The target was the addiction module toxin RelE from unclassified Candidatus Melainabacteria.

Target sequence (possibly a single domain of the protein): MLWNIEIYQTEGGRTPVTEFLNSLPIKHKSKAQFVIDILAEYGPLLKEPFTKHLTGRKLKELRIQASPNIYRIFYFAHIEKKFVLLHAFTKKSEQTPRKEIEIAENRMKNYIRRQKHE

Starting minibinder sequence: QYVVRAPDGEVSEEEADAVMEQLEAEGVPFPDAEEAGLGSMATHEVEANDESYTVYFLADRDRVKVYVFKD

Modelled complex:
């Protein structure tokens, strides 16, 4: 059964992941959308190297290889059968900058707080 | 036990067939769906008909789904 994919929306109504995907070359956007669709189809069964769980965190990382670029999407599972896509970026070096993780975690906290607020 | 797809619409069935033939000719190891496990994925780049393609293999129980993108 398919999982629902939700795109994180800021308080101002923006969707940064969508904006990022729309900024990509069309062929790269197509590959990214394919990977997101596979996440929706397989859900938590999706394995490495396709997705990776950040140890000690709720965050997971979706990996998109679209030569010569490598894209990453941070997401988490919220309420059974829903994934929330939080933050997308181009990986430009061997190390993922700590800022990218912090952005995603702050968005996750914000999302969860807004759901509890009703 | 392969199901071949071309999600981006730029790859015809004839092109996908040529890509699959080229992968076999190169001896690319196709994943065994049962050994790889559900949700396992592999990628390969291949050239056929003077074009470059990216191929994803996705293990799904007793079959492998194959997705072909033109680079």
């Amino acid at each position: 059964m398919l999982w629902n994919i939700e795109i994180y929306q800021t308080e101002g109504g923006r969707t940064p992941v969508t904006e990022f995907l729309n900024s990509l070359p069309i062929k790269h956007k197509s590959k990214a959308q394919f990977v997101i669709d596979i996440l929706a189809e397989y859900g938590p069964l999706l394995k490495e190297p396709f997705t990776k769980h950040l140890t000690g965190r709720k965050l997971k990382e979706l990996r998109i290889q679209a030569s010569p670029n490598i894209y990453r999407i941070f997401y988490f599972a919220h309420i059974e059968k829903k994934f929330v896509l939080l933050h997308a970026f181009t990986k430009k070096s061997e190390q993922t900058p700590r800022k990218e993780i912090e952005i995603a975690e702050n968005r996750m906290k914000n999302y969860i707080r807004r759901q509890k607020h009703e | 036990q392969y199901v071949v797809r071309a999600p981006d619409g730029e790859v015809s069935e004839e092109e996908a067939d040529a890509v699959m033939e080229q992968l076999e000719a190169e001896g690319v190891p196709f994943p065994d769906a049962e050994e790889a496990g559900l949700g396992s994925m592999a990628t390969h780049e291949v050239e056929a008909n003077d074009e470059s393609y990216t191929v994803y293999f996705l293990a799904d129980r007793d079959r492998v789904k194959v997705y072909v993108f033109k680079d």

All structures and binding effects described here were inferred by computation, and none was observed experimentally.

The first variant carried the binder mutations Tyr56Trp and Leu58Tyr, which were predicted to be deleterious. Both enlarged side chains in the binder's third strand. Neither the starting design nor the variant could be placed reliably on the target, so no contact explained the difference, and the starting design remained the parent sequence.

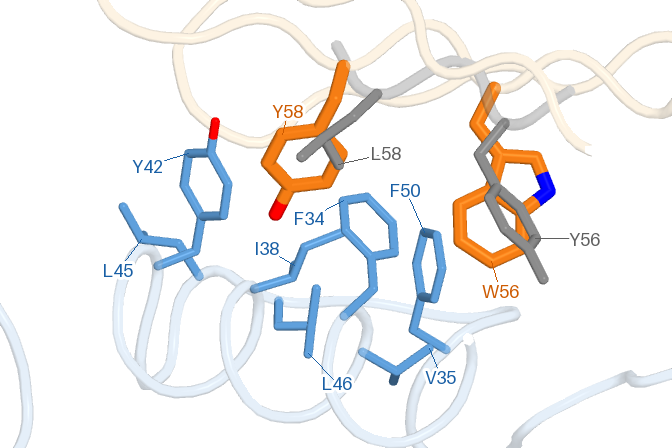
Binder mutations Tyr56Trp and Leu58Tyr near target Phe34, Ile38, Tyr42 and Phe50, with old side chains in gray, new ones in orange and target residues in blue. The close-ups each come from a single predicted structure, whose polar contacts are dashed; some don't hold up in repeat predictions, and the text doesn't count them.

With Leu38Ile, Asp60Ser and Lys70Arg, predicted binding was essentially unchanged. Two conservative exchanges and the removal of a loop charge left the binding mode unresolved, and the mutations were not retained.

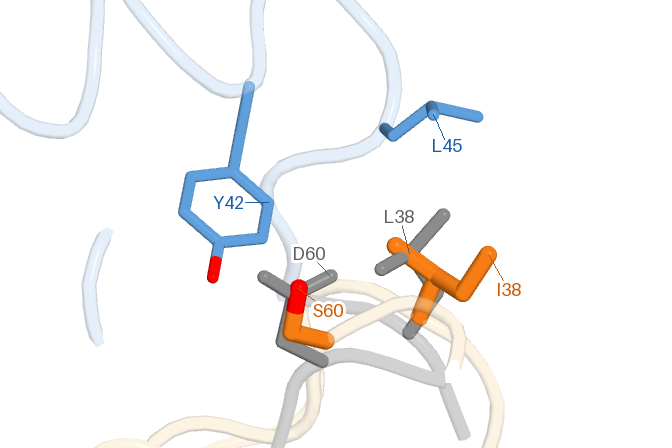
Leu38Ile and Asp60Ser, shown with target Tyr42 and Leu45.

Pro7Tyr combined with Leu58Gly reduced predicted binding. These mutations removed a rigid loop proline and a hydrophobic strand side chain, but without a dependable model of the complex the cause could not be assigned. The parent sequence was kept.

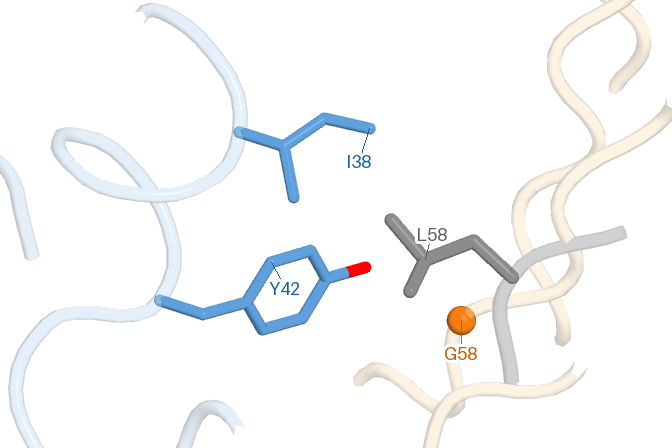
Leu58Gly beside target Ile38 and Tyr42.

Tyr56Thr, Phe69Trp and Lys70Leu were together predicted to be neutral. Redistributing bulk between the third and fourth strands produced no defined interface, and the variant was set aside.

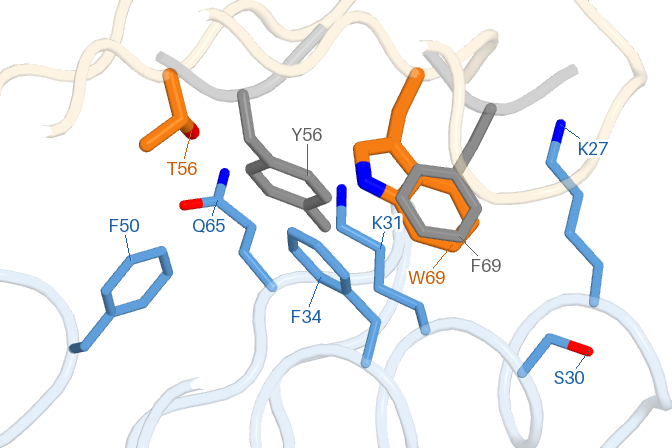
Tyr56Thr and Phe69Trp with target Lys31, Phe34, Phe50 and Gln65.

For Gly39Ala, Glu45Asp and Tyr67Glu, the predicted effect was deleterious. The variant, whose changes included an acid in place of a fourth-strand aromatic residue, again had no reliable placement to interpret and was discarded.

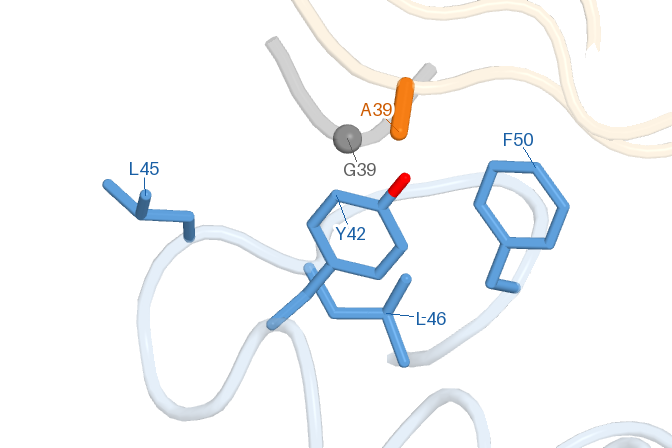
Gly39Ala near target Tyr42, Leu45, Leu46 and Phe50.

Leu38Pro, Asn49Gly and Tyr67Phe left predicted binding about the same. Altering two loops and removing a strand hydroxyl did not settle the binder on the target, so the starting design was still the parent sequence.

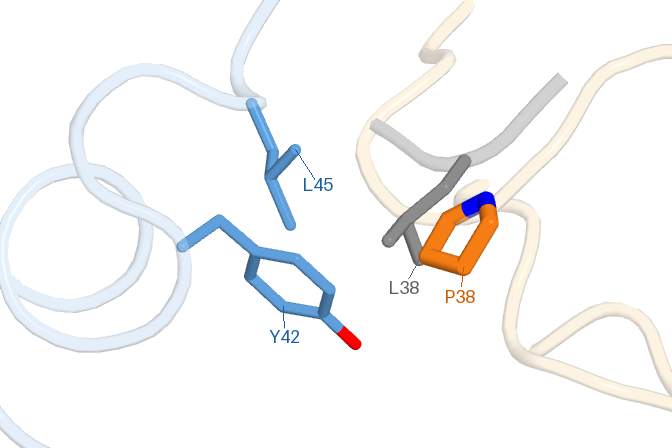
Leu38Pro alongside target Tyr42 and Leu45.

Glu10Phe and Leu58Ile were predicted to be strongly beneficial, and a well-defined complex emerged. In a binder loop, Phe10 lay against target Ile26 and Lys27, while Ile58 in the third strand packed against target Ile38, Tyr42 and Phe50. The β-branched isoleucine suits a strand and may have fitted this hydrophobic patch better than leucine, although the two mutations were not separated. This variant became the parent sequence.

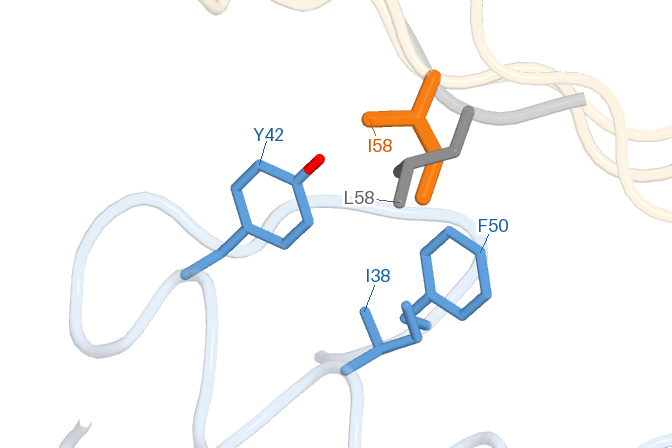
Leu58Ile among target Ile38, Tyr42 and Phe50.

On introducing Glu24Lys, Leu38Pro and Met41Gly, predicted binding was improved. Binder position 24, in the helix, had no persistent target contact before or after. Pro38 kept the leucine's contact with target Tyr42 but not that with target Leu45. In the second strand, Met41 had packed against target Leu46, Lys47 and Phe50, whereas Gly41 only grazed target Glu48, Pro49 and Phe50.

The hydrogen bond from the binder Gly39 backbone to target Lys47 now joined backbone to backbone. Binder Tyr56 also gained a hydrogen bond to the target Gln65 backbone and binder Phe69 reached target Ser30, while binder Pro7 and Thr43 lost packing. Removing the methionine may have let the strand sit closer to the target loop. All three mutations were carried forward.

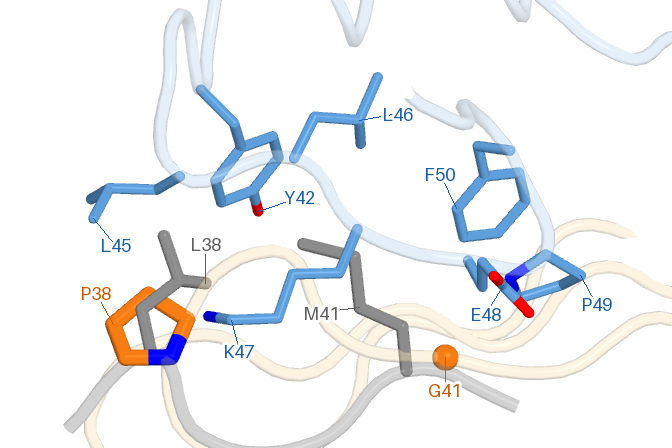
Met41Gly and Leu38Pro with target Tyr42 and the loop from Leu45 to Phe50.

Phe10Tyr, Ala42Ser and Ile58Arg sharply reduced predicted binding, and the complex could no longer be modelled with confidence. Binder Phe10 had rested on target Lys27, and binder Ala42 at the edge of target Pro49 and Phe50. The likeliest cause was Arg58, which put a charge where isoleucine had met the hydrophobic patch, but it was not tested alone. The parent sequence was retained.

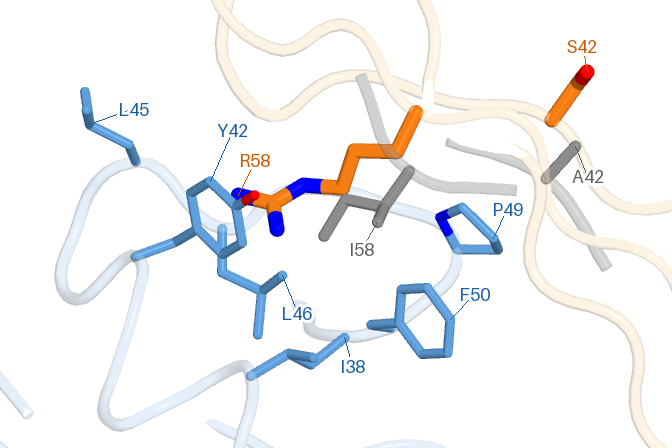
Ile58Arg and Ala42Ser near target Ile38, Tyr42, Pro49 and Phe50.

The combination of Ala42Leu, Asp60Phe and Phe69Trp was predicted to be strongly deleterious. Binder Leu42 remained as peripheral as the alanine, and Trp69 met the same target residues as the phenylalanine: Ser30, Lys31 and Phe34. Binder Phe60 removed a like-charge approach to target Glu41 and extended its packing from target Tyr42 to Leu45. Despite added packing by binder Pro7 and Tyr67, binder Pro38 left target Tyr42 and the Tyr56 hydrogen bond was lost. The extra bulk may have shifted the binder, and the variant was dropped.

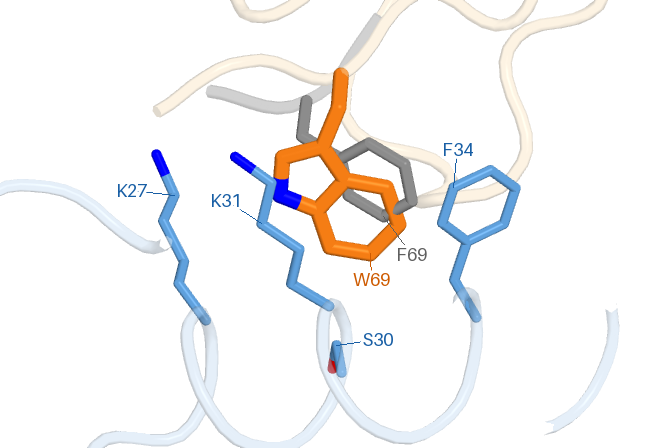
Phe69Trp with target Lys27, Ser30, Lys31 and Phe34.

Phe10Asp, Lys65Arg and Tyr67Val improved predicted binding. Binder Asp10 replaced packing on target Lys27 with a salt bridge to it. In the fourth strand, Arg65 preserved the lysine's salt bridge to target Glu41 and added a hydrogen bond to target Tyr42, as a guanidinium group can serve several partners. The smaller Val67 still packed on target Phe34.

The binder Ala59 backbone gained a hydrogen bond to target Tyr42 as binder Asp60 lost its packing there, and a backbone hydrogen bond to target Lys27 passed from binder Asp71 to Lys70. Better polar pairing was a plausible source of the shared gain, and the variant became the parent sequence.

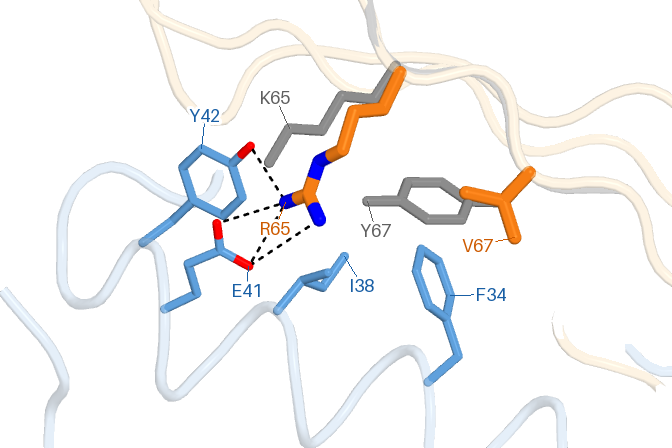
Lys65Arg and Tyr67Val facing target Phe34, Ile38, Glu41 and Tyr42.

With Asp8Gln and Gly41Leu, predicted binding was greatly reduced. The binder's loop residue Asp8 had formed a salt bridge with target Lys27, whereas Gln8 had no stable partner. Binder Leu41 packed on target Phe50, but binder Ile58 moved from Phe50 to target Phe34, and the hydrogen bonds of binder Gly39 and Tyr56 disappeared. A side chain at position 41 may have pushed the strand away, compounding the lost charge pair. Neither mutation was kept.

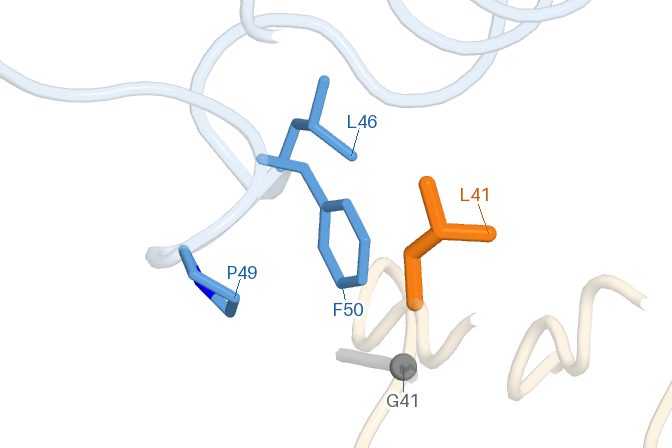
Gly41Leu beside target Leu46, Pro49 and Phe50.

Ala42Val and Asp71Asn were predicted to be deleterious. Binder Val42 still only brushed target Pro49 and Phe50. At the binder's C-terminus, the Asp71 salt bridge to target Lys31 became a hydrogen bond from a neutral amide, presumably a weaker pairing. Binder Ile58 gained contact with target Phe34, but Ala59 lost its hydrogen bond. The parent sequence stood.

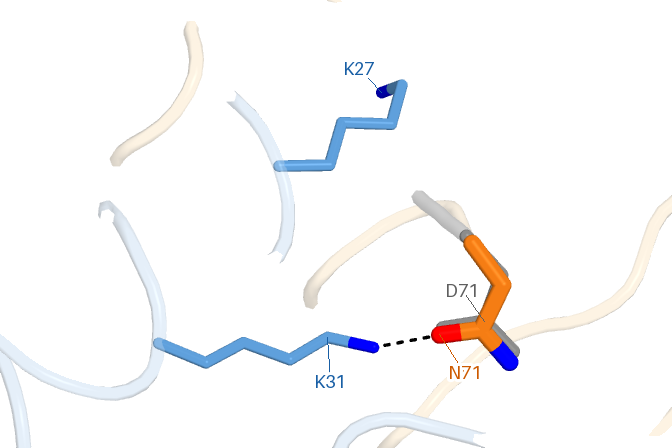
Asp71Asn with target Lys27 and Lys31.

For Tyr56Ile, Phe57Tyr and Phe69Tyr, predicted binding was reduced. Binder Ile56 kept the packing on target Phe34 and Phe50 but had no hydroxyl to offer the target Gln65 backbone, and Tyr57 stayed marginal to Phe50. Binder Tyr69 retained target Ser30 and Lys31 but lost Phe34, and the Ala59 hydrogen bond was again absent. Any of these losses could have contributed, and the variant was not adopted.

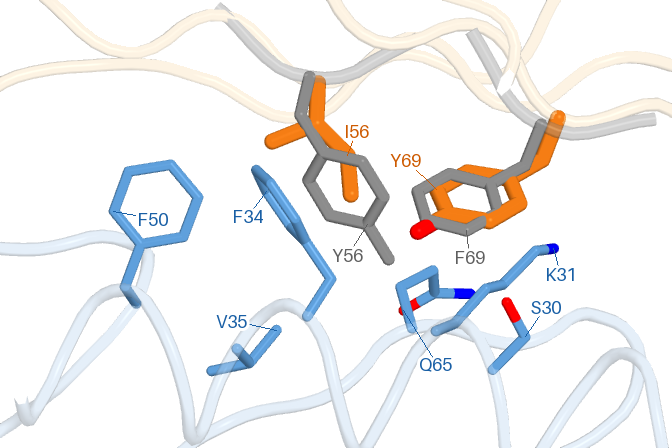
Tyr56Ile and Phe69Tyr near target Ser30, Lys31, Phe34, Phe50 and Gln65.

The mutations Asp10Met, Glu45Trp and Arg65Lys had a deleterious predicted effect. Binder Met10 gave up the salt bridge to target Lys27, and Trp45 lost the glutamate's slight contact with target Gln65 and Ser67. Binder Lys65 still paired with target Glu41, but neither it nor Ala59 hydrogen-bonded to target Tyr42, and the backbone bond to target Lys27 returned to binder Asp71. This reversal of earlier gains supported a role for Asp10 and Arg65, and the parent sequence was kept.

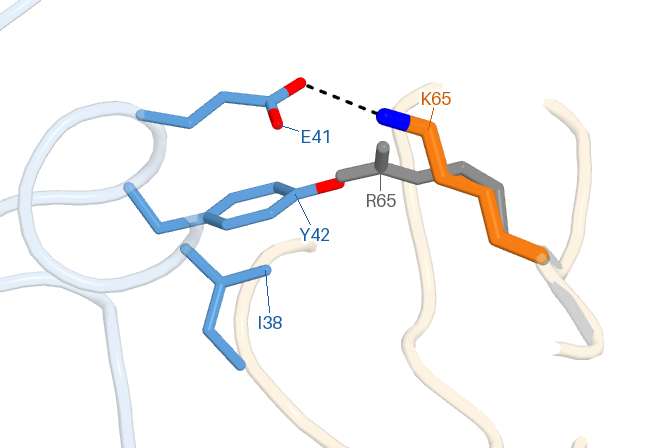
Arg65Lys with target Ile38, Glu41 and Tyr42.

Gly41Pro, Thr43Val and Ile58Leu markedly reduced predicted binding. Binder Pro41 packed on target Tyr42, Leu46 and Phe50, and Val43 made firmer contact with Phe50 than the threonine had. However, binder Leu58 faced target Phe34 and Ile38 instead of Tyr42 and Phe50, Pro38 lost its packing, and the Gly39 and Tyr56 hydrogen bonds broke. As with leucine, filling position 41 appeared to displace the strand, although the change at 58 may also have mattered. The variant was discarded.

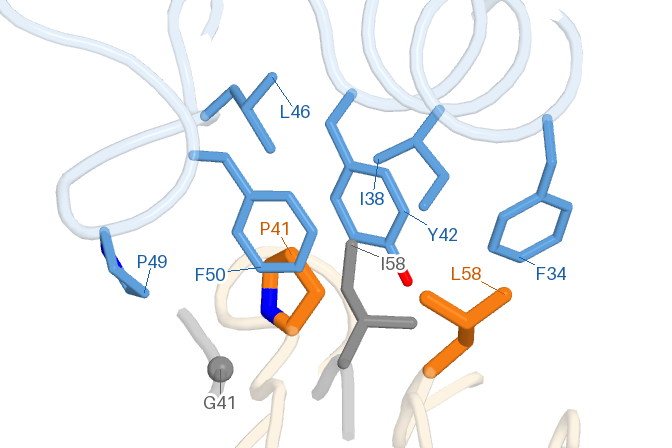
Ile58Leu and Gly41Pro among target Phe34, Ile38, Tyr42, Leu46 and Phe50.

Glu45Asp, Tyr56Val and Asp60Glu were predicted to be neutral. The exchanged acids kept their surroundings, with binder Asp45 skimming target Gln65 and Ser67, and binder Glu60 still close to target Glu41. Binder Val56 packed on target Phe34 and Phe50 without the tyrosine's hydrogen bond, and binder Phe69 lost target Ser30. That hydrogen bond therefore seemed dispensable here, and unlikely to explain the Tyr56Ile variant by itself. The parent sequence was not replaced.

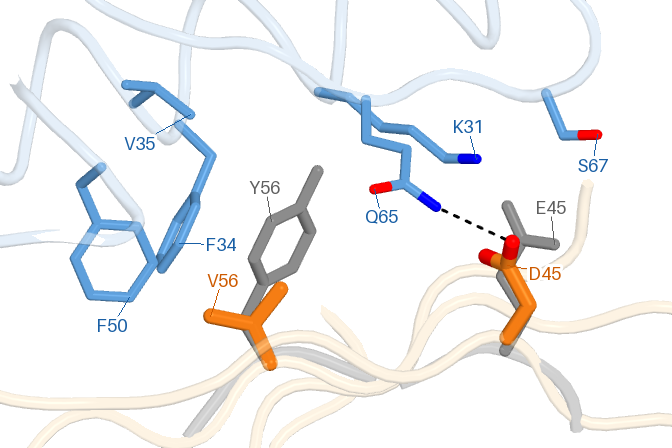
Tyr56Val and Glu45Asp with target Phe34, Phe50, Gln65 and Ser67.

Thr43Val together with Val68Ile was predicted to be beneficial. In the second strand, Thr43 had only skirted target Pro49 and Phe50, whereas Val43 packed on target Pro49 and Gln65, and binder Tyr56 additionally reached target Val35. Replacing a hydroxyl with a methyl group probably suited the nonpolar proline ring. Binder position 68 had no persistent target contact with either side chain, though an indirect effect remained possible. Both mutations entered the parent sequence.

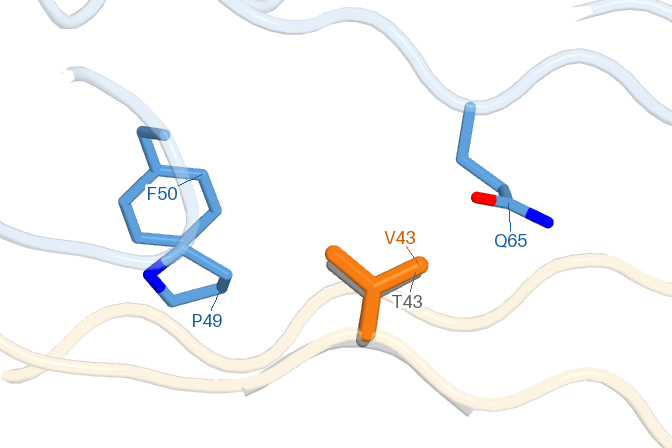
Thr43Val with target Pro49, Phe50 and Gln65.

With Gly41Met and Tyr56Val, predicted binding was greatly reduced, and no reliable placement remained. In the parent sequence, Gly41 lay just off target Glu48, Pro49 and Phe50, and Tyr56 packed on target Phe34, Val35 and Phe50 while hydrogen-bonding to the target Gln65 backbone. Because Val56 had been tolerated in an earlier variant, methionine was the likelier cause, although it had been compatible with a defined complex in an older background. The parent sequence was retained.

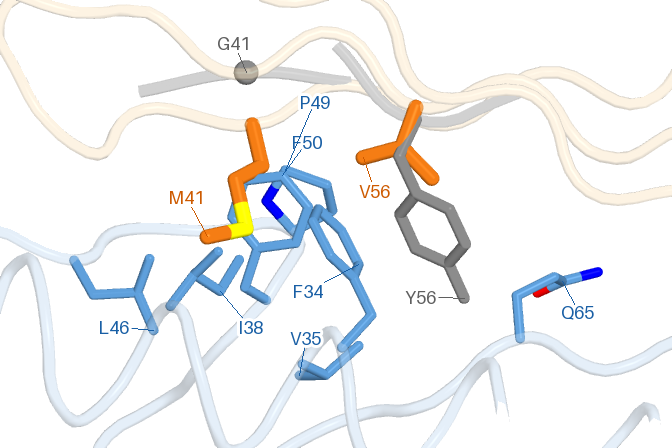
Gly41Met and Tyr56Val, superimposed on the parent's pose, with target Phe34, Val35, Leu46, Pro49 and Phe50.

The best design overall was the variant that introduced Thr43Val and Val68Ile. It had a confidently modelled interface and far better predicted binding than the starting design, from which it differed by Glu10Asp, Glu24Lys, Leu38Pro, Met41Gly, Thr43Val, Leu58Ile, Lys65Arg, Tyr67Val and Val68Ile.

Final sequence: QYVVRAPDGDVSEEEADAVMEQLKAEGVPFPDAEEAGPGSGAVHEVEANDESYTVYFIADRDRVRVVIFKD

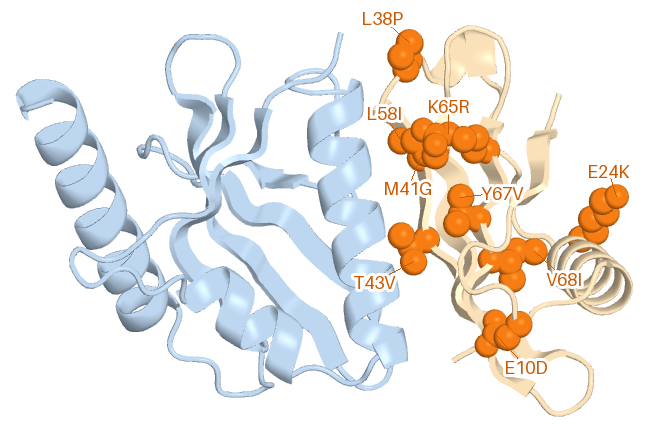
The final complex, with the target in pale blue, the binder in pale orange and side chains that differ from the start as orange spheres.

Taken together, and mostly from mutations made in groups, the predictions favored a binder sheet with a hydrophobic face against the target's helical Phe34 and Tyr42 and its loop residues Pro49 and Phe50. Binder Ile58 covered Tyr42 and Phe50, Tyr56 covered Phe34, Val35 and Phe50, Val67 and Phe69 met Phe34, Val43 met Pro49, and Pro38 rested on Tyr42. Glycine was preferred at binder position 41, apparently leaving room for binder Gly39 to pair with the target Lys47 backbone.

Around this core, the predictions favored complementary polar groups: binder Asp10 for target Lys27, binder Asp71 for target Lys31, and binder Arg65 for target Glu41 and Tyr42. In the final model, hydrogen bonds also linked binder Asp8 to target Ser30, binder Glu45 to target Gln65 and Ser67, binder Ala59 and Asp60 to target Tyr42, and binder Lys70 to target Lys27. They disfavored variants that put a side chain at binder position 41, replaced Ile58, enlarged Ala42 or Phe69, or neutralized Asp8, Asp10 or Asp71. Added packing was generally not predicted to help when it came at the cost of existing hydrogen bonds.